# Reading an antibody interface on PilZ

The target is the pilus assembly protein PilZ from Burkholderiales; the stretch used may be one domain of it.

Target sequence: MSTPPAASTAPRPSVIQLAIKEKAALYAAYIPLFADGGMFIPTTRDYKLGDDVYVLLSLPEDLQRYPVAGKVAWVTPARAAANRTQGVGIRFPADDKSKALKTKIEQILGAHLGSERPTQTI

The binder is an antibody Fv with a heavy chain (HC) and a light chain (LC), each numbered sequentially as shown.

Starting binder, the first baseline: VH: QVHLEESGGGLVKPGGSLRLSCVASGFIFDDYSMSWIRQAPGKGLEWLSYISYSKSSSSNADSMKGRFTISRDNARSSLYLQVHSLRVEDTAVYYCARELLTLFPGNDGFSHWGQGTLVTVSS VL: QSALTQPPSASGTPGQRVTISCSGSSSIFDDTGVHWYQQLPGTAPKLLIYSDNRRPSGVPDRFSGSRSGTSASLAISGLRSEDEADYYCAAEEDGSNSWVFGTGTKVTVL

The two are predicted to dock like this:
Amino acid sequence: MSTPPAASTAPRPSVIQLAIKEKAALYAAYIPLFADGGMFIPTTRDYKLGDDVYVLLSLPEDLQRYPVAGKVAWVTPARAAANRTQGVGIRFPADDKSKALKTKIEQILGAHLGSERPTQTI
Amino acid sequence: QVHLEESGGGLVKPGGSLRLSCVASGFIFDDYSMSWIRQAPGKGLEWLSYISYSKSSSSNADSMKGRFTISRDNARSSLYLQVHSLRVEDTAVYYCARELLTLFPGNDGFSHWGQGTLVTVSS
Amino acid sequence: QSALTQPPSASGTPGQRVTISCSGSSSIFDDTGVHWYQQLPGTAPKLLIYSDNRRPSGVPDRFSGSRSGTSASLAISGLRSEDEADYYCAAEEDGSNSWVFGTGTKVTVL
Repeated sequence: MSTPPAASTAPRPSVIQLAIKEKAALYAAYIPLFADGGMFIPTTRDYKLGDDVYVLLSLPEDLQRYPVAGKVAWVTPARAAANRTQGVGIRFPADDKSKALKTKIEQILGAHLGSERPTQTI
Repeated sequence: QVHLEESGGGLVKPGGSLRLSCVASGFIFDDYSMSWIRQAPGKGLEWLSYISYSKSSSSNADSMKGRFTISRDNARSSLYLQVHSLRVEDTAVYYCARELLTLFPGNDGFSHWGQGTLVTVSS
Repeated sequence: QSALTQPPSASGTPGQRVTISCSGSSSIFDDTGVHWYQQLPGTAPKLLIYSDNRRPSGVPDRFSGSRSGTSASLAISGLRSEDEADYYCAAEEDGSNSWVFGTGTKVTVL
């Protein structure tokens, strides 16, 4: 008699919990270059370009949780250079909830949207 | 270059009050949460207080309850610690510190420190 | 309030490997990473290791960190005279924006 892992026999999506506590961290994670916005997600899971990623996102000083479903458009491998965190960049989908999230993030960042300071993806 | 410079230390009598200041430069101050840490002579490091980048939340070590108040003025790129009811055991070098930028949950180290300001509490 | 316990001292000769332990309660180690700070005499602390085992830019790779259960460890391989300093571990208490520093370890190079 064996107990299977909770996710082994059911098509149940994994949800990544991502809590961003600082405006500076939000700037480093946000990907404004995608038309609908995007986000860098730190993870050790082995994703490929085009994979679906599900995230439960917390924004700085905001108690609301934002569920996000996006597709991988960037991969940073485990042995990347210093100051690069292993993870994936996802594109936000073009739906109303994601547009509202994009607007919220951009309101928090304000003038940082024009900054040339390094991020996790460029 | 990131720079943090503490000031406002000095000699005070037990029961006195003091306001410590930390002036920041070389980064966008209001993007970062800040902390105060102290070190008594010959002793270890002790975290005292934290304030969020927008001032919307703060926390204090349990031993500091009611005596220490952290604040910040983002327009002046300045962090403050108001200390009241000082005791001889509050004699220490007081540091301000900025957190490391990281996306990993719960993993905020203090990447940049000032040189400290000495507070001496003596009769 | 939680505590992080370190040995008060450690020593080695140049070229040796020195390890420093940091022990705490499960409430500290369940949800947080452990950080390590180096403090040279008369100076402010410097971040040496963050998130258990990550090095900031500019920290030599002879410094390494690890964690297992309620214990974390800093290792200094290829010990050099400039490594003589005090070393502190630190962690956030349960994601509460409250921090605990370890008791500190003085490393002596013989």

All structures here are computed models, and whether a change raises, lowers or preserves binding is likewise a computed judgment, not a measurement.

## 1. CDR-H1, CDR-H2 and CDR-L2

Could you kindly advise me whether HC S33Q/S56E with LC S57I weakens or strengthens the grip of this binder on the target?

It is predicted to weaken it, so the baseline stays. In the baseline, HC S33 hydrogen-bonds to target E22 through both its backbone and its side chain, and HC S56 hydrogen-bonds to target E61. LC S57 has no steady contact. The candidate's pose is too uncertain to show what replaces these bonds. One likely problem is S56E, which brings a second negative charge toward E61.

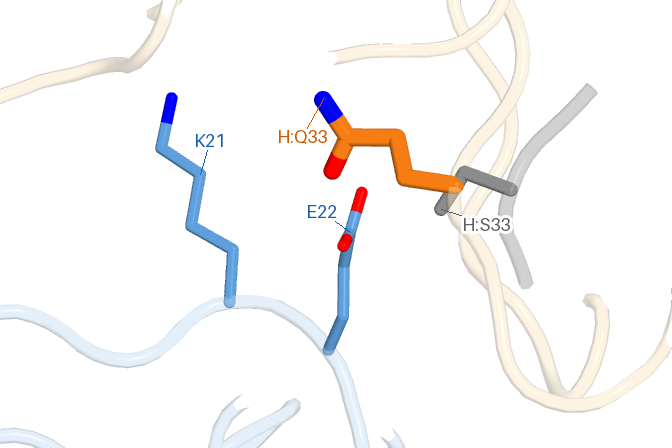
Close-up of HC S33Q, with the old side chain in gray, the new one in orange and target residues K21 and E22 in blue. Only one of the repeated predictions is pictured each time, with dashes for its possible hydrogen bonds; a bond that most other predictions lack is treated as absent in the text.

## 2. CDR-H2 and CDR-H3

Would swapping the baseline for the HC S52V/L101F/D108H candidate improve our hit against the target?

No, the prediction is a setback, and the baseline is kept. HC S52 starts out hydrogen-bonded to target E61, L101 rests against target A24 and A25, and D108 touches nothing steadily. No trustworthy pose emerges for the candidate. Valine's side chain cannot form hydrogen bonds, so losing the S52 bond may contribute, but the three replacements cannot be separated.

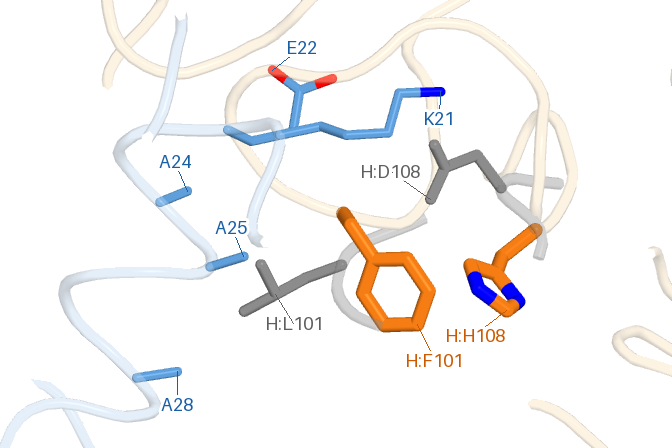
Close-up of HC L101F and D108H, laid onto the earlier design's pose, with target residues K21, E22, A24, A25 and A28.

## 3. CDR-H2 and CDR-H3 again

Does the HC Y50L/S54D/D108E candidate hold on to the target more tightly?

Seemingly not; its grip is predicted to loosen, and the baseline stands. HC Y50 only grazes target E22, and D108 has no steady partner. S54 does more, hydrogen-bonding to target E61. The model cannot place the candidate reliably, so its new contacts are unknown. A plausible contributor is S54D, which sets an acid near the acidic E61.

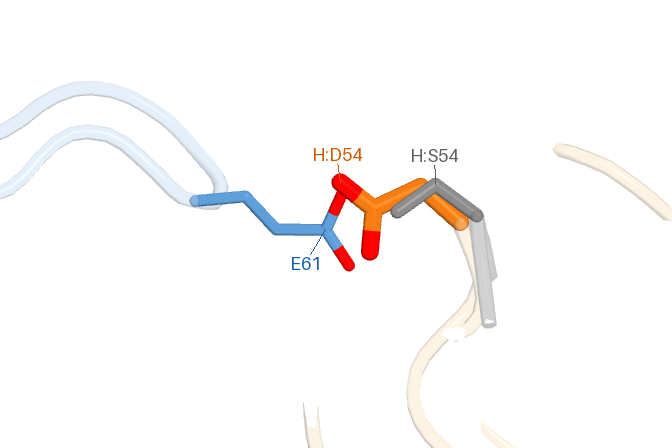
Close-up of HC S54D, laid onto the earlier design's pose, with target residue E61.

## 4. CDR-H2 and both light-chain loops

Is the HC Y53I/S54R with LC S57L/E92Y candidate predicted to strengthen or weaken binding to the target?

Predicted to weaken it; the baseline is unchanged. HC Y53 lies against target K23, P60 and E61, while HC S54 hydrogen-bonds to E61. On the light chain, E92 forms a salt bridge with target K21, and S57 has no steady contact. The candidate's own contacts cannot be read with confidence. Tyrosine carries no negative charge to pair with K21, so E92Y probably costs that salt bridge, though its share of the loss is unknown.

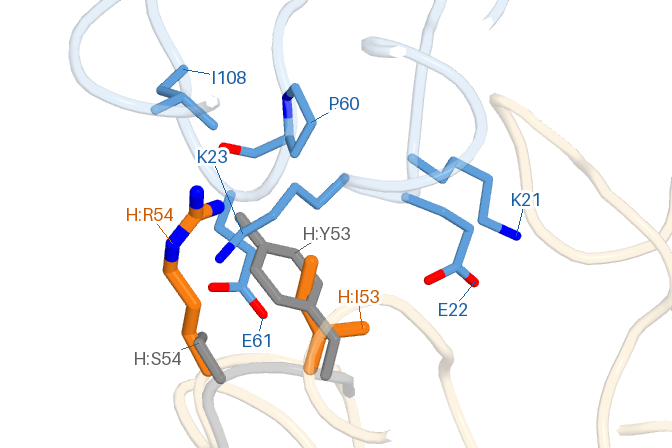
Close-up of HC Y53I and S54R, laid onto the earlier design's pose, with target residues K21, E22, K23, P60, E61 and I108.

## 5. CDR-H1 and CDR-H2

Rate HC D31N/S33I/S54K as a modification to the binder's binding.

Harmful, most likely, by the model's reckoning, and the baseline remains. HC D31 is busy: it contacts target K23, A24 and H112, forms salt bridges with K23 and R117, and hydrogen-bonds to A24 (backbone to backbone) and H112. S33 bonds to target E22, and S54 to target E61. The candidate has no dependable pose. Isoleucine's side chain cannot replace the hydrogen bond of S33, which may explain part of the loss.

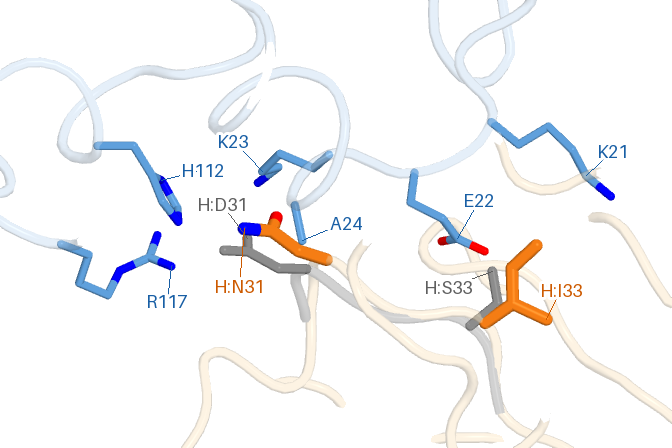
Close-up of HC D31N and S33I, laid onto the earlier design's pose, with target residues K21, E22, K23, A24, H112 and R117.

## 6. CDR-H1 and CDR-H3

Could you kindly advise me whether HC D31M/E99G weakens or strengthens the grip of this binder on the target?

It is predicted to strengthen it, and this candidate becomes the baseline. M31 gives up D31's salt bridges and its bond to target H112, but keeps the backbone bond to target A24 and adds Y27 to its packing on K23, A24 and H112. HC D30 now hydrogen-bonds to H112. Meanwhile, E99G removes an acid that sat close to target E22, probably easing a repulsion. The two effects cannot be told apart.

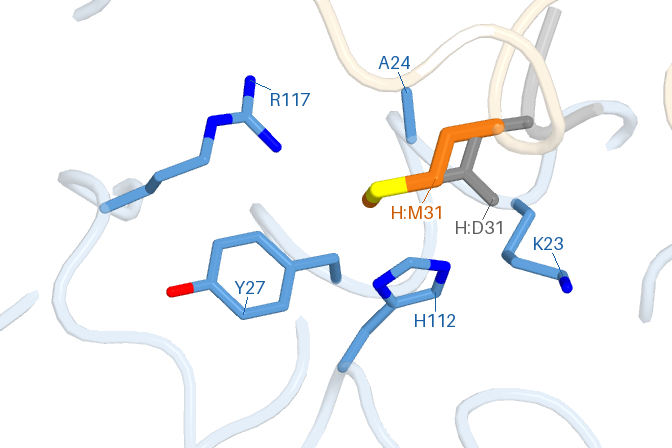
Close-up of HC D31M, with target residues K23, A24, Y27, H112 and R117.

## 7. CDR-H3 and CDR-L3

Would swapping the baseline for the HC P105I with LC E92R candidate improve our hit against the target?

No, a large setback is predicted, and the baseline holds. HC P105 makes only marginal contact with target A19, whereas LC E92 has its salt bridge with target K21. The candidate's pose is unreliable. E92R would turn an attraction into a meeting of two positive charges, a likely part of the trouble.

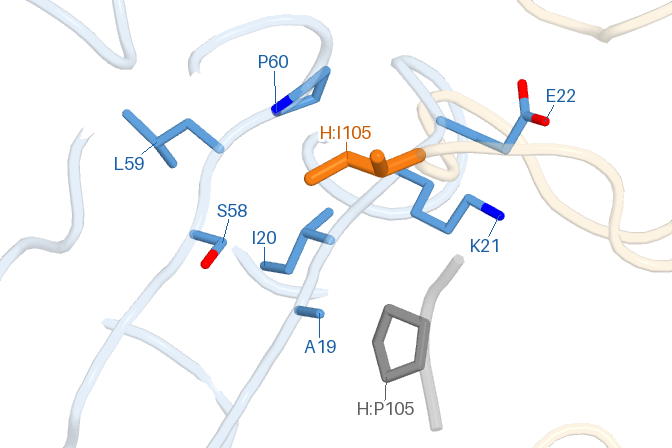
Close-up of HC P105I, laid onto the earlier design's pose, with target residues A19, I20, K21, E22, S58, L59 and P60.

## 8. CDR-H1 and CDR-H3 again

Does the HC S33L/L103F candidate hold on to the target more tightly?

Seemingly not; its grip is predicted to loosen greatly, so the baseline stays. HC S33 still makes its two hydrogen bonds to target E22, while L103 has only a light touch on target P42 in this baseline. The candidate's contacts cannot be resolved. Leucine is nonpolar and cannot supply the serine side chain's hydrogen bond, which may matter here.

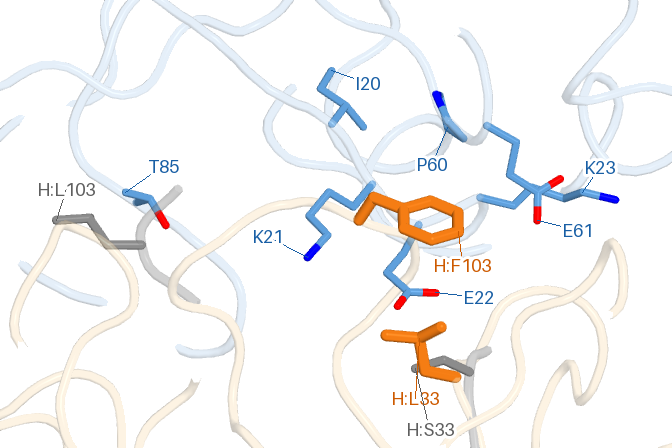
Close-up of HC L103F and S33L, laid onto the earlier design's pose, with target residues I20, K21, E22, K23, P60, E61 and T85.

## 9. CDR-H1 and two CDR-H3 positions

Is the HC I28T/G99R/S111L candidate predicted to strengthen or weaken binding to the target?

Predicted to strengthen it, by a large margin; this is the new baseline. T28 trades I28's packing on target H112 and R117 for a hydrogen bond to R117. R99 forms a salt bridge with target E22, although it also sits near the like-charged K21. L111, like S111, has no steady contact. Elsewhere, HC M31 gains a backbone bond to target K23, S52 packs on target E61, and the backbone of S54 bonds to E61. Opposite charges at R99 and E22 probably help, but the gain belongs to the set.

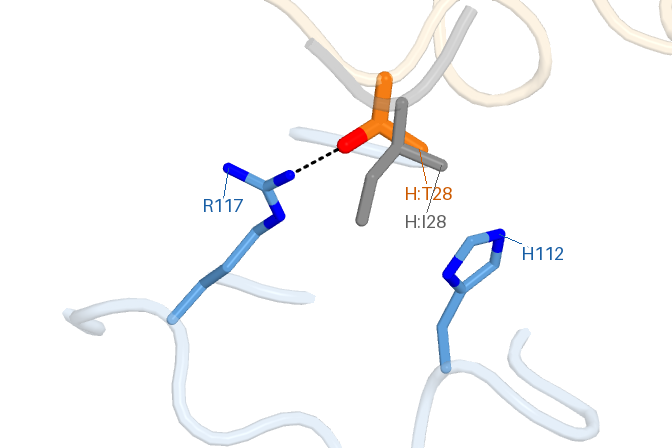
Close-up of HC I28T, with target residues H112 and R117.

## 10. CDR-H1 and CDR-H3 once more

Rate HC S33P/P105I as a modification to the binder's binding.

Very harmful, most likely, according to the prediction; the baseline is retained. I105 gains packing on target A19 and I20, where P105 merely brushed Q17. P33 packs on target E22 but loses both of S33's hydrogen bonds. Contacts from M31 to K23, and from S52 and S54 to E61, also disappear. Proline can offer neither a side-chain hydroxyl nor a backbone NH, so the lost polar contacts may outweigh the added greasy ones.

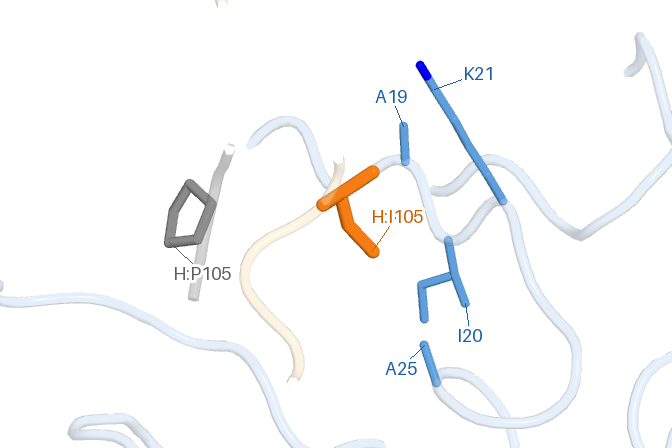
Close-up of HC P105I, with the old binder laid onto the new pose and target residues A19, I20, K21 and A25.

## 11. Across all three heavy-chain loops

Could you kindly advise me whether HC D30T/S33H/S52N/P105Y weakens or strengthens the grip of this binder on the target?

It is predicted to weaken it badly, and the baseline carries on. Three of the replaced residues hold hydrogen bonds: HC D30 to target H112, S33 to target E22 and S52 to target E61, which S52 also packs against. P105 barely meets target Q17. With no convincing pose, the new contacts are unknown. Disturbing several polar contacts at once may be the cause, but no single replacement can be blamed.

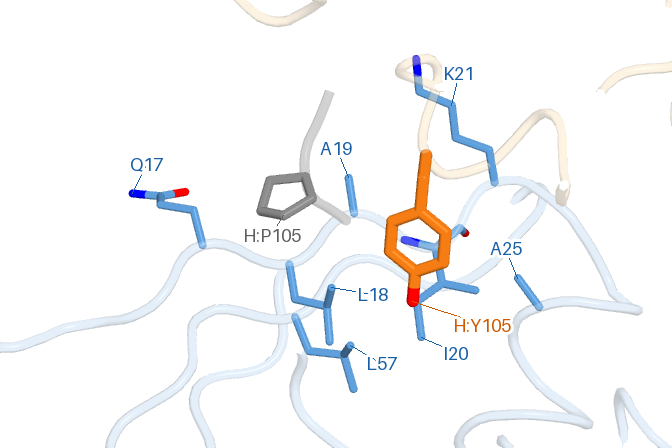
Close-up of HC P105Y, laid onto the earlier design's pose, with target residues Q17, L18, A19, I20, K21, A25 and L57.

## 12. CDR-H1 and CDR-H3, a different pair

Would swapping the baseline for the HC T28F/R99Q candidate improve our hit against the target?

No, a setback is predicted, and the baseline stays. F28 packs on target H112, S115 and R117, more than T28 touched, yet this does not rescue the candidate. Q99 has no steady contact, whereas R99 had a salt bridge with target E22. HC G26 and L101 gain contacts with R117 and E22, while M31, S52 and S54 lose some of theirs. Neutral glutamine cannot form a salt bridge, a probable part of the cost.

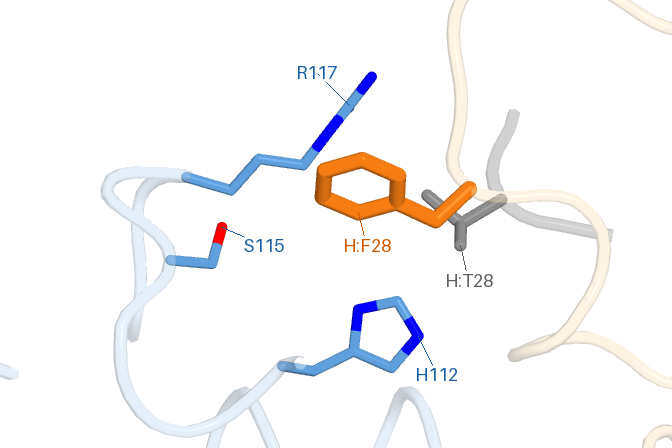
Close-up of HC T28F, with target residues H112, S115 and R117.

## 13. One replacement in each heavy-chain loop

Does the HC M31T/S52Y/N107Y candidate hold on to the target more tightly?

Seemingly not; its grip is predicted to loosen greatly, and the baseline is kept. T31 still packs on target K23, A24 and H112 but loses Y27 and the backbone bond to K23. Y52's side chain bonds to the backbone of target K21 and still packs on E61, but S52's hydrogen bond to E61 is gone. Y107 loses N107's hydrogen bond to K21. Threonine's smaller nonpolar surface may explain the reduced packing at 31, though not necessarily the whole result.

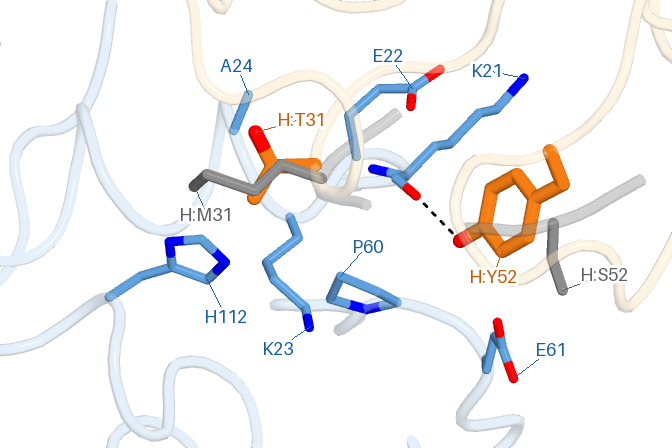
Close-up of HC M31T and S52Y, with target residues K21, E22, K23, A24, P60, E61 and H112.

## 14. CDR-H1, CDR-H2 and CDR-H3

Is the HC Y32F/S56K/S58I/D108N candidate predicted to strengthen or weaken binding to the target?

Predicted to strengthen it, so this candidate becomes the baseline. F32 keeps Y32's packing on target A24. K56 gives up S56's hydrogen bond to target E61 and only skims it, but neighboring HC S57 now bonds to E61 through both backbone and side chain. S54 loses its backbone bond there. Positions 58 and 108 have no steady contact before or after. The new S57 bonds may help, but the contacts do not settle which replacement matters.

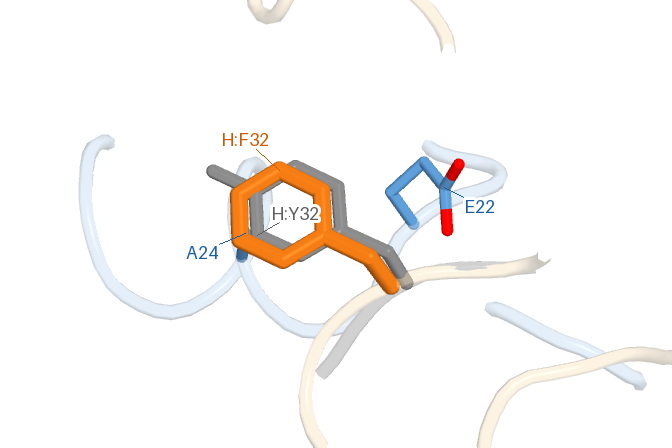
Close-up of HC Y32F, with target residues E22 and A24.

## What this target wants from a binder

The last candidate is the overall best, predicted to bind far better than the starting design.

Final design: VH: QVHLEESGGGLVKPGGSLRLSCVASGFTFDMFSMSWIRQAPGKGLEWLSYISYSKKSISNADSMKGRFTISRDNARSSLYLQVHSLRVEDTAVYYCARRLLTLFPGNNGFLHWGQGTLVTVSS VL: QSALTQPPSASGTPGQRVTISCSGSSSIFDDTGVHWYQQLPGTAPKLLIYSDNRRPSGVPDRFSGSRSGTSASLAISGLRSEDEADYYCAAEEDGSNSWVFGTGTKVTVL

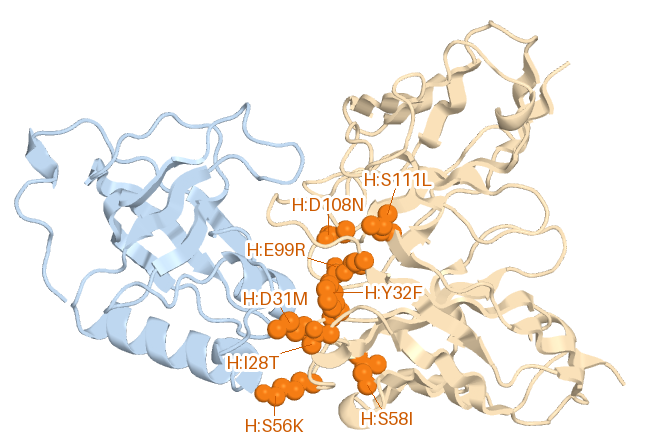
The whole final complex, with the target pale blue, the binder pale orange and the side chains that differ from the start shown as orange spheres.

The predictions favor a heavy chain that meets the target's K23–A25 stretch with nonpolar side chains and its acids, E22 and E61, with hydrogen bonds or positive charge.

At HC 31, methionine packs on K23, A24, Y27 and H112, and F32 and L101 add nonpolar contact with the alanines. L103 reaches A25, A29 and F40. Phenylalanine at 101 or 103 appears only in losing candidates, so extra bulk there looks risky.

Keep S33: all five alternatives tried, polar or nonpolar, sit in weaker candidates, though always with other replacements. Small serines at 52 and 54 also look worth keeping for their bonds to E61, and Y53 for its packing beside them. At 56, glutamate appears in a losing set and lysine in a winning one, which fits a preference against negative charge near E61.

At HC 99, arginine pairs with E22; the sets that remove glutamate or introduce arginine improve, and the one that replaces arginine with glutamine declines. Threonine at 28 is favored over isoleucine or phenylalanine, and D30 is worth keeping for H112. On the light chain, keep E92 acidic to face K21.

Avoid replacing HC P105: isoleucine and tyrosine occur only in much weaker candidates, even where isoleucine gains contacts. Because replacements always came in groups, treat each of these as a lean, not a proof.